Designing a nanobody against a LysR-type helix-turn-helix protein

The starting design was a 125-residue nanobody seated against a mostly helical surface of an HTH lysR-type domain-containing protein from Saccharospirillaceae. Nothing was tested at the bench: all structures and all effects on binding are a model's predictions.

Target sequence, possibly one domain of the protein: MIDLNLYRVFDAVYRERNLTLAGRRLGVSQPAVSNALGRLRSHYNDPLFIRRGREMRPTALAERIVPTVQQALMMLGETLEPGR

Starting nanobody: QVQLVESGGGLVQAGGSLRLSCAASGRTSSIILMGWFRQAPGKEREFVAAIISSGGSTYYADSVKGRFTISRDNAKNTVYLQMNSLKPEDTAVYYCAALAVIRGSSGKTGLDMYWGQGTQVTVSS

Co-folded model of the target and the binder:
Amino acid sequence: MIDLNLYRVFDAVYRERNLTLAGRRLGVSQPAVSNALGRLRSHYNDPLFIRRGREMRPTALAERIVPTVQQALMMLGETLEPGR
Amino acid sequence: QVQLVESGGGLVQAGGSLRLSCAASGRTSSIILMGWFRQAPGKEREFVAAIISSGGSTYYADSVKGRFTISRDNAKNTVYLQMNSLKPEDTAVYYCAALAVIRGSSGKTGLDMYWGQGTQVTVSS
Repeated sequence: MIDLNLYRVFDAVYRERNLTLAGRRLGVSQPAVSNALGRLRSHYNDPLFIRRGREMRPTALAERIVPTVQQALMMLGETLEPGR
Repeated sequence: QVQLVESGGGLVQAGGSLRLSCAASGRTSSIILMGWFRQAPGKEREFVAAIISSGGSTYYADSVKGRFTISRDNAKNTVYLQMNSLKPEDTAVYYCAALAVIRGSSGKTGLDMYWGQGTQVTVSS
């Protein structure tokens, strides 16, 4: 099941390039970030982010969807509630 | 890959009600979210309401909470926006939108947002 909160996690990982920092941005634990990313990975059948040294680098697929994800979140951001 | 057609707009007096419809066609199984946005003259397009295809969770802009209700008929691939207690400030062109997983021109997986042509809602005082 894909919900909009998984895309909030995707955006945070994209911006921070680091799962721990993404968790801090969202106010959730790093394991929660990792779990959400895992669900997106299954849906897209793509890693979306690959560890390169100390950072998580986006895959080609992740780069393709980022503009649309960010546009959607920006348009919806003031009305979305945590956890939904 | 997805086409959206709005209907149900019109002129209504303040305090009145309207129901907007948005019918989706094409690759509708790839839609993960549908919703409504609006744009008043001289303003940026703003979010109104959305419904998630999976599970049916709904979201509303603060300005419409308690007055507007979004719903979906999955059998018809149609979402509705019931607008009650309408105010002149609700006057706008209302656009249906869908967020969908798509296959790009190169055959690669992506994500796109699709828009309808818009339907005018005018609320007179």

Residues are numbered sequentially along each chain, not by an antibody scheme. The binder's CDR3 loop supplied much of the interface: Val101 lay against target Tyr44, Thr109 against Tyr44 and Leu61, Leu111 against Tyr7, Ile65 and Thr68, and Met113 against Ala72. Its Lys108 touched target Arg64, bringing two positive charges together. Elsewhere on the binder, Ile32 in CDR1 met target Tyr7, Ser54 in CDR2 met Met1, and framework residues Phe37, Phe47 and Trp115 covered the target's Met75 and Leu76.

Round 1. The mutation p.Leu111Arg replaced the CDR3 leucine that rested on target Tyr7, Ile65 and Thr68 and made a backbone hydrogen bond to Thr68. Predicted affinity fell relative to the starting design. The variant could not be placed reliably, but a charged side chain was probably a poor match for this largely nonpolar patch.

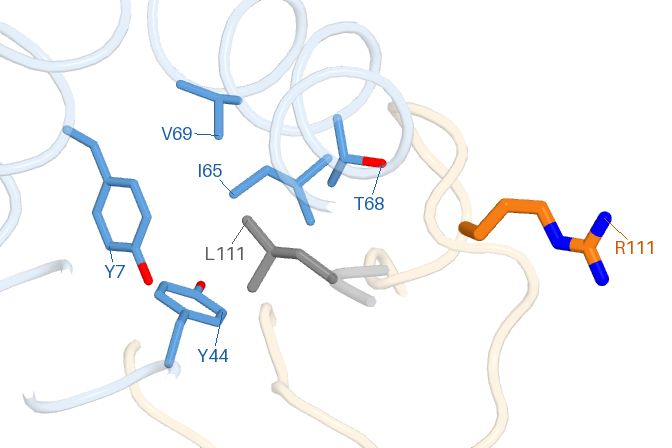
Binder p.Leu111Arg overlaid on the earlier pose, with the old side chain gray, the new one orange, and target Tyr7, Ile65, Thr68 and their neighbors blue. Dashes in these pictures mark polar contacts in a single prediction; the text goes by what most predictions agree on, which may be fewer bonds.

Round 2. Binder Met113, in contact with target Ala72, was changed by p.Met113Asn. The variant ranked lower than the running best, and its pose was uncertain. An alanine side chain offers an amide no hydrogen-bond partner, so asparagine may have given up a nonpolar contact for nothing in return.

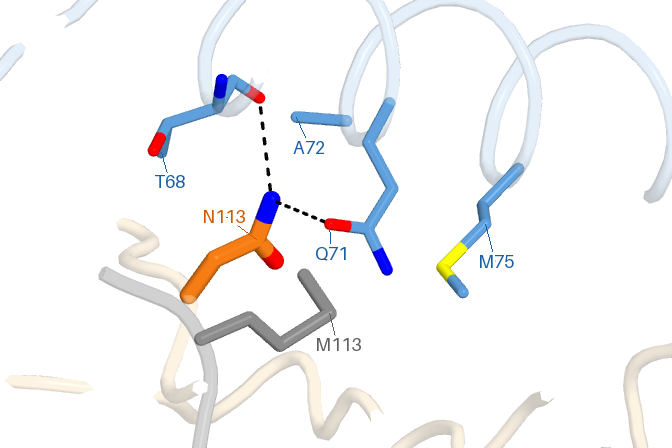
Binder p.Met113Asn beside target Thr68, Gln71, Ala72 and Met75.

Round 3. At the same contact with target Ala72, p.Met113Leu substituted another hydrophobic residue. This was also expected to reduce affinity, and no dependable pose emerged. Since both asparagine and leucine fell short, methionine's reach or flexibility may have mattered beyond its nonpolar character.

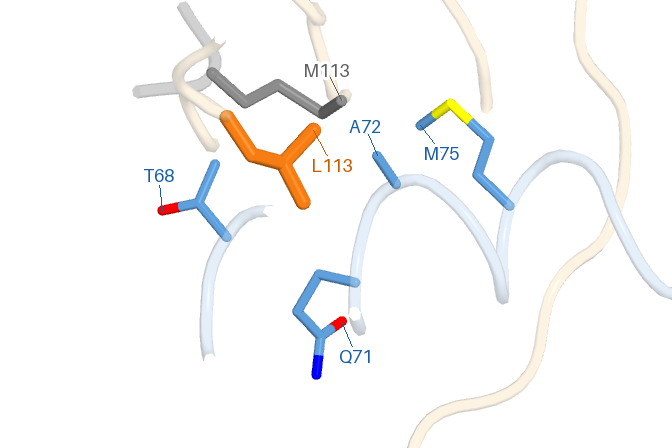
Binder p.Met113Leu beside target Thr68, Gln71, Ala72 and Met75.

Round 4. In CDR2, p.Ser54Leu enlarged the small polar residue that touched target Met1. Predicted affinity dropped, and the new contacts could not be established. Chain ends are often mobile, so Met1 may have offered little shelter to a hydrophobic group.

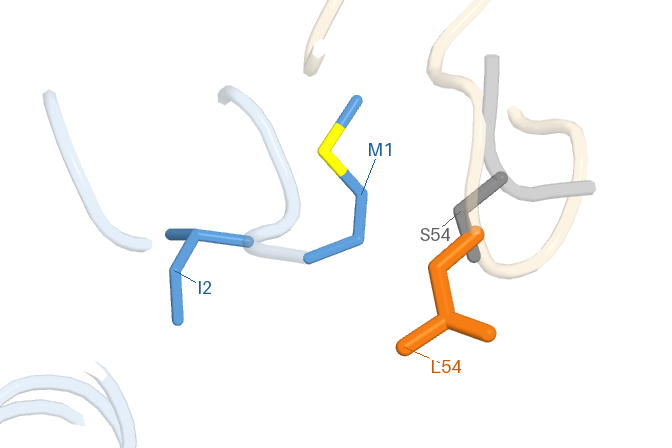
Binder p.Ser54Leu with target Met1 and Ile2.

Round 5. With p.Ser54Trp, the serine beside target Met1 became a large aromatic residue. The design ranked below the running best and had no well-defined placement. Together with leucine, this suggested that nonpolar bulk did not suit the position.

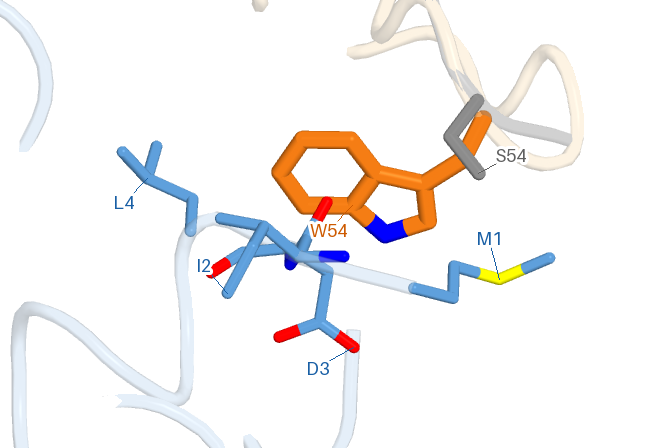
Binder p.Ser54Trp overlaid on the earlier pose, near target Met1, Ile2, Asp3 and Leu4.

Round 6. The CDR1 mutation p.Leu33Ile altered a residue that only grazed target Leu4 and Leu76. Predicted affinity fell. Isoleucine branches closer to the backbone than leucine does, but without a trustworthy pose the contacts did not explain the loss.

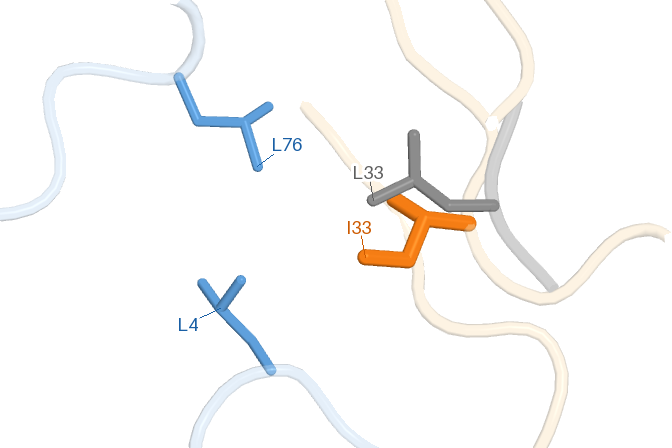
Binder p.Leu33Ile with target Leu4 and Leu76.

Round 7. Next door, p.Ile32Val removed one carbon from the side chain lying against target Tyr7. The variant ranked lower. Its binding geometry was unresolved, although the shorter valine might have covered the aromatic ring less well.

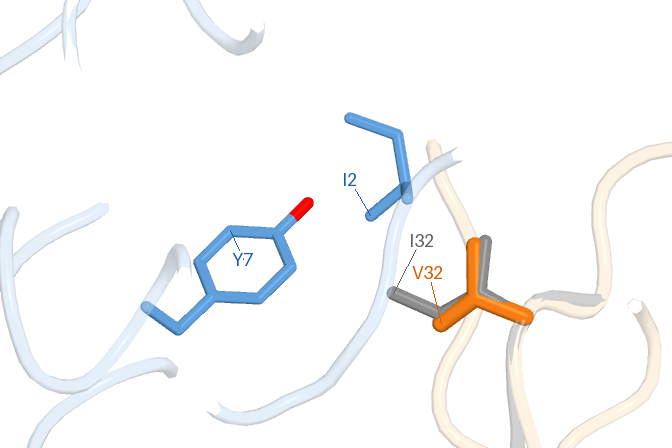
Binder p.Ile32Val overlaid on the earlier pose, beside target Ile2 and Tyr7.

Round 8. The mutation p.Ser54Asp put a negative charge where serine had touched target Met1. Predicted affinity was essentially unchanged, and the mutation was not kept. No reliable pose was obtained, but the three substitutions here suggested that a small polar residue was better tolerated than a large hydrophobic one.

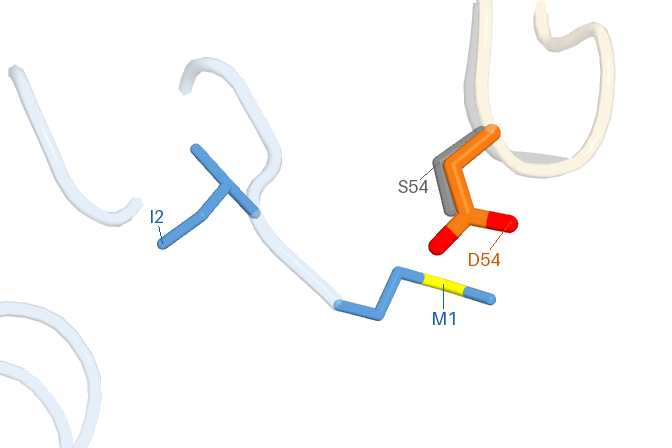
Binder p.Ser54Asp overlaid on the earlier pose, beside target Met1 and Ile2.

Round 9. Two CDR3 mutations came together, p.Leu99Tyr and p.Asp112Tyr. Binder Leu99 had brushed target Thr68 and Ala72, and Asp112 had brushed Thr68. The pair was expected to reduce affinity and left the pose in doubt. Two added rings may have crowded the helix, but neither mutation could be blamed individually.

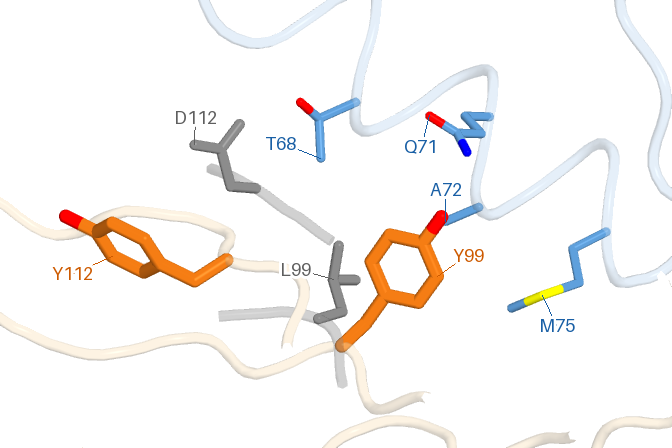
Binder p.Leu99Tyr and p.Asp112Tyr with target Thr68, Gln71, Ala72 and Met75.

Round 10. In CDR2, p.Tyr59Met replaced a tyrosine that had no persistent contact with the target in the starting pose. It ranked lower, so the starting design remained the running best. With no settled pose for the variant, the contacts offered no explanation.

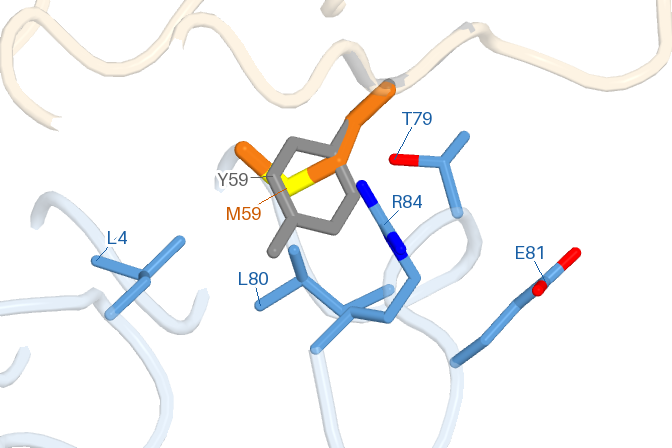
Binder p.Tyr59Met overlaid on the earlier pose, with target Leu4, Thr79, Leu80, Glu81 and Arg84.

Round 11. The mutations p.Val101Thr and p.Gly104Pro were combined in CDR3, where Val101 had leaned on target Tyr44 and Gly104 had lacked a regular partner. Predicted affinity rose sharply, and this design became the running best. The pose shifted: Thr101 hydrogen-bonded to target Tyr7, His43 and Tyr44 and touched Ile2 and Tyr7, while Pro104 settled against Tyr44 and Leu61. Binder Ile32 gained contacts with target Asp3 and Leu4, Lys108 left the like-charged Arg64, and Thr109 came off Tyr44. Threonine resembles valine in shape but carries a hydroxyl, which plausibly suited the polar groups on those three rings, and proline may have stiffened the loop. The two contributions could not be separated.

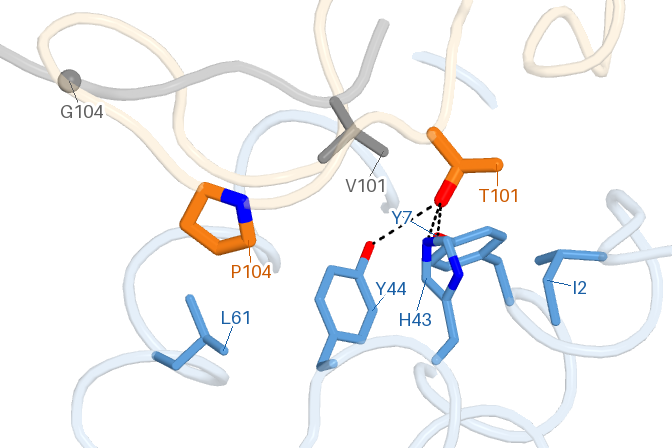
Binder p.Val101Thr and p.Gly104Pro among target Ile2, Tyr7, His43, Tyr44 and Leu61.

Round 12. On this background, p.Ile52Asp replaced a CDR2 isoleucine that lay against target Leu4. The variant ranked higher and was carried forward. Asp52 made no lasting contact with the target, so the contacts did not account for the gain. They did suggest that this particular hydrophobic contact was dispensable.

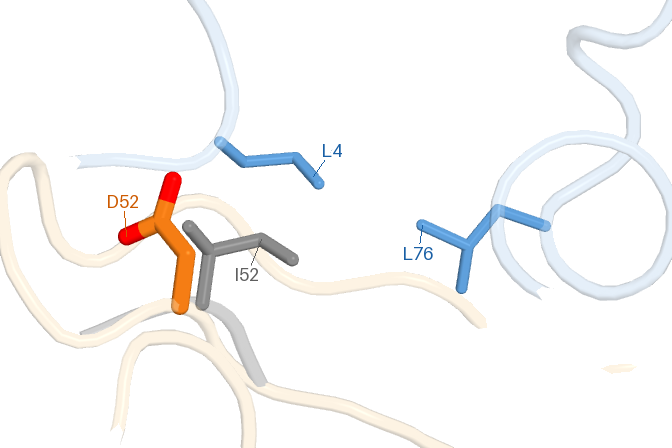
Binder p.Ile52Asp with target Leu4 and Leu76.

Round 13. The mutation p.Ile32His changed a CDR1 residue that by now touched target Ile2, Asp3, Leu4 and Tyr7. Predicted affinity fell steeply. Histidine retained only the Ile2 contact, and hydrogen bonds from binder Tyr59 to target Arg8 and from binder Thr101 to target Tyr7 disappeared. New contacts elsewhere, including binder Phe47 with target Met75, did not compensate. The flat, polar ring probably fitted worse than isoleucine and disturbed the surrounding interface.

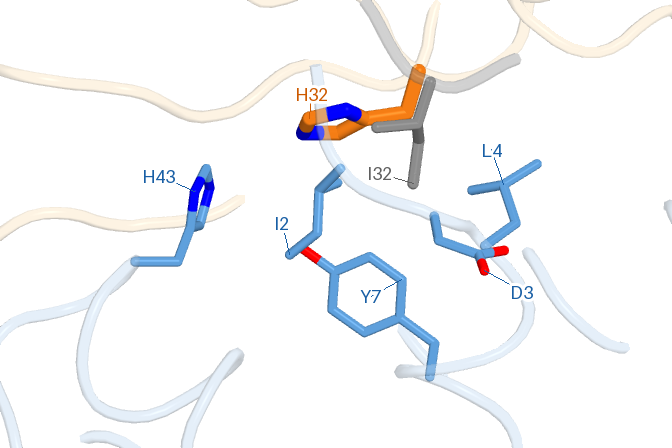
Binder p.Ile32His among target Ile2, Asp3, Leu4, Tyr7 and His43.

Round 14. This round paired p.Thr101Ser with p.Lys108Asn. Binder Thr101 had been hydrogen-bonded to target Tyr7, His43 and Tyr44, whereas Lys108 had no consistent contact. The design ranked far below the running best. Ser101 kept the bonds to Tyr7 and His43, but target Tyr44 lost its bonds to both this residue and the backbone of binder Gly110. Binder Ile32 also left target Leu4, although Ile102 gained a backbone bond to target His43. Threonine's methyl group may have helped orient its hydroxyl. Asn108 remained without a target partner, but an effect on the loop could not be excluded.

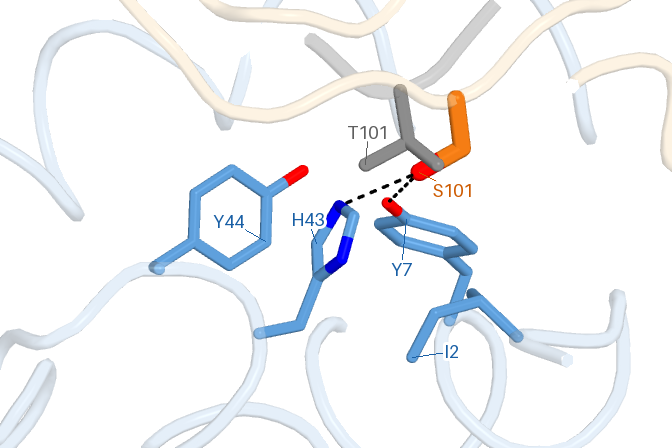
Binder p.Thr101Ser with target Ile2, Tyr7, His43 and Tyr44.

Round 15. In CDR3, p.Thr109Ile exchanged a threonine resting on target Arg64 for a larger, nonpolar residue. The change was expected to reduce affinity greatly. No credible pose was available, so poor accommodation of the extra bulk was only a possible cause.

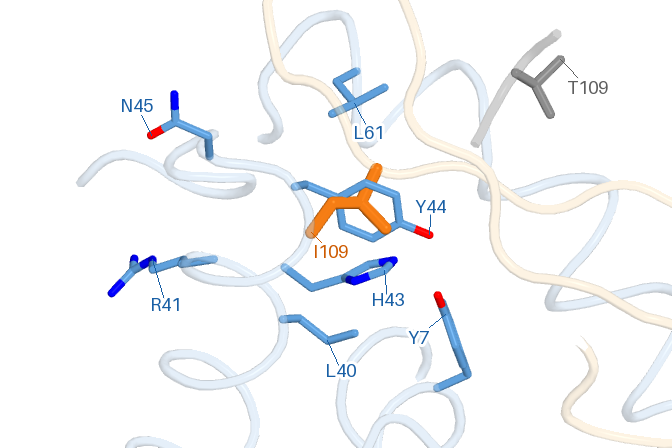
Binder p.Thr109Ile overlaid on the earlier pose, with target residues including His43, Tyr44, Asn45 and Leu61.

Round 16. The mutations p.Leu33Asn and p.Lys108Arg were made together. Binder Leu33 now sat against target Leu76, while Lys108 still had no stable partner. Predicted affinity dropped a long way, and the variant's placement was uncertain. Setting a polar amide against leucine was a plausible cost, though the arginine could also have contributed.

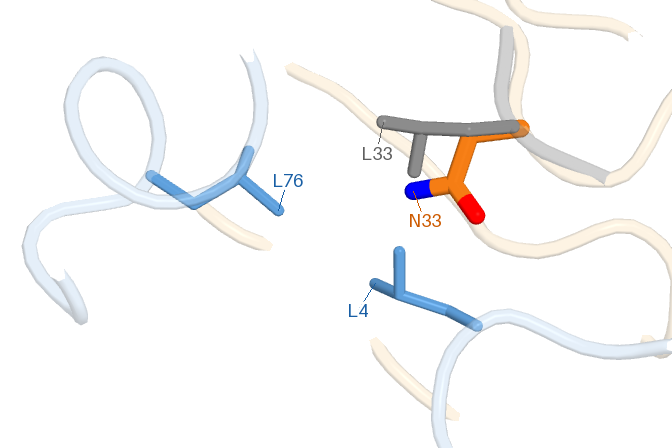
Binder p.Leu33Asn overlaid on the earlier pose, near target Leu4 and Leu76.

Round 17. With p.Thr109Pro, the threonine resting on target Arg64 became a cyclic residue. Predicted affinity rose, making this the running best. Pro109 lay against target Tyr44 and Leu61 and formed a backbone hydrogen bond to Arg64, the contacts threonine had made in the starting pose. Binder Leu111 regained target Ile65, although Thr101 lost Ile2 and Lys108 returned to the like-charged Arg64. Given the result with isoleucine, the benefit probably came from proline's compact shape or constrained backbone more than from hydrophobicity alone.

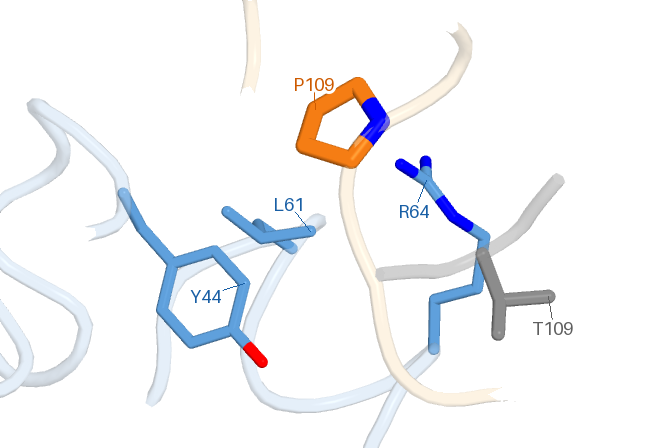
Binder p.Thr109Pro with target Tyr44, Leu61 and Arg64, the earlier binder overlaid on the new pose.

The best design overall came from round 17. It carried p.Ile52Asp, p.Val101Thr, p.Gly104Pro and p.Thr109Pro, ranked far higher than the start, and had a confidently predicted interface.

Final nanobody: QVQLVESGGGLVQAGGSLRLSCAASGRTSSIILMGWFRQAPGKEREFVAAIDSSGGSTYYADSVKGRFTISRDNAKNTVYLQMNSLKPEDTAVYYCAALATIRPSSGKPGLDMYWGQGTQVTVSS

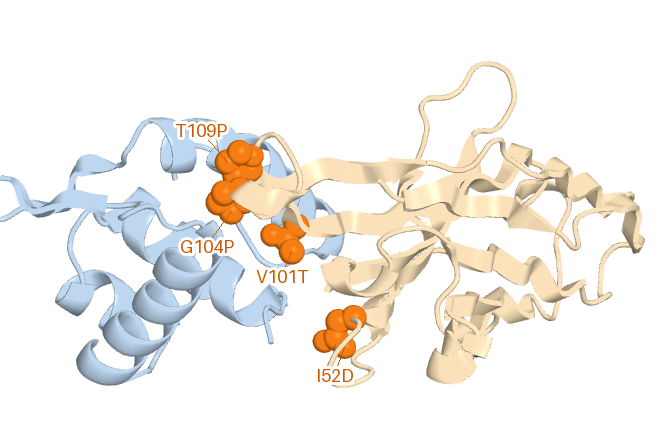
The whole final complex, with the target pale blue, the binder pale orange, and side chains that differ from the start as orange spheres.

For this target, the predictions favored a CDR3 that combined hydrogen bonds with compact nonpolar contacts around target Tyr7, His43 and Tyr44. Threonine at binder position 101 bonded to all three, supported by bonds from binder Arg103 to His43 and from the Gly110 backbone to Tyr44. Prolines at 104 and 109 lay against that same tyrosine, though Pro104 was only ever introduced together with Thr101.

Around this center, the predictions favored aliphatic binder residues: isoleucine at 32 against the target's N-terminal stretch, leucine at 33 against Leu76, and leucine at 111 against Tyr7, Ile65, Thr68 and Val69. Framework Phe37 and Phe47 covered target Met75 and Leu76, and binder Tyr59 hydrogen-bonded to target Arg8. Aspartate was preferred to isoleucine at binder position 52 and, in the starting pose, methionine to either replacement at 113.

The binder changes to avoid, by the same predictions, were arginine at 111, hydrophobic bulk at 54, histidine at 32 and isoleucine at 109. Even conservative swaps at 32 and 33 lowered predicted affinity, which suggested that side-chain shape mattered there as well as chemical class.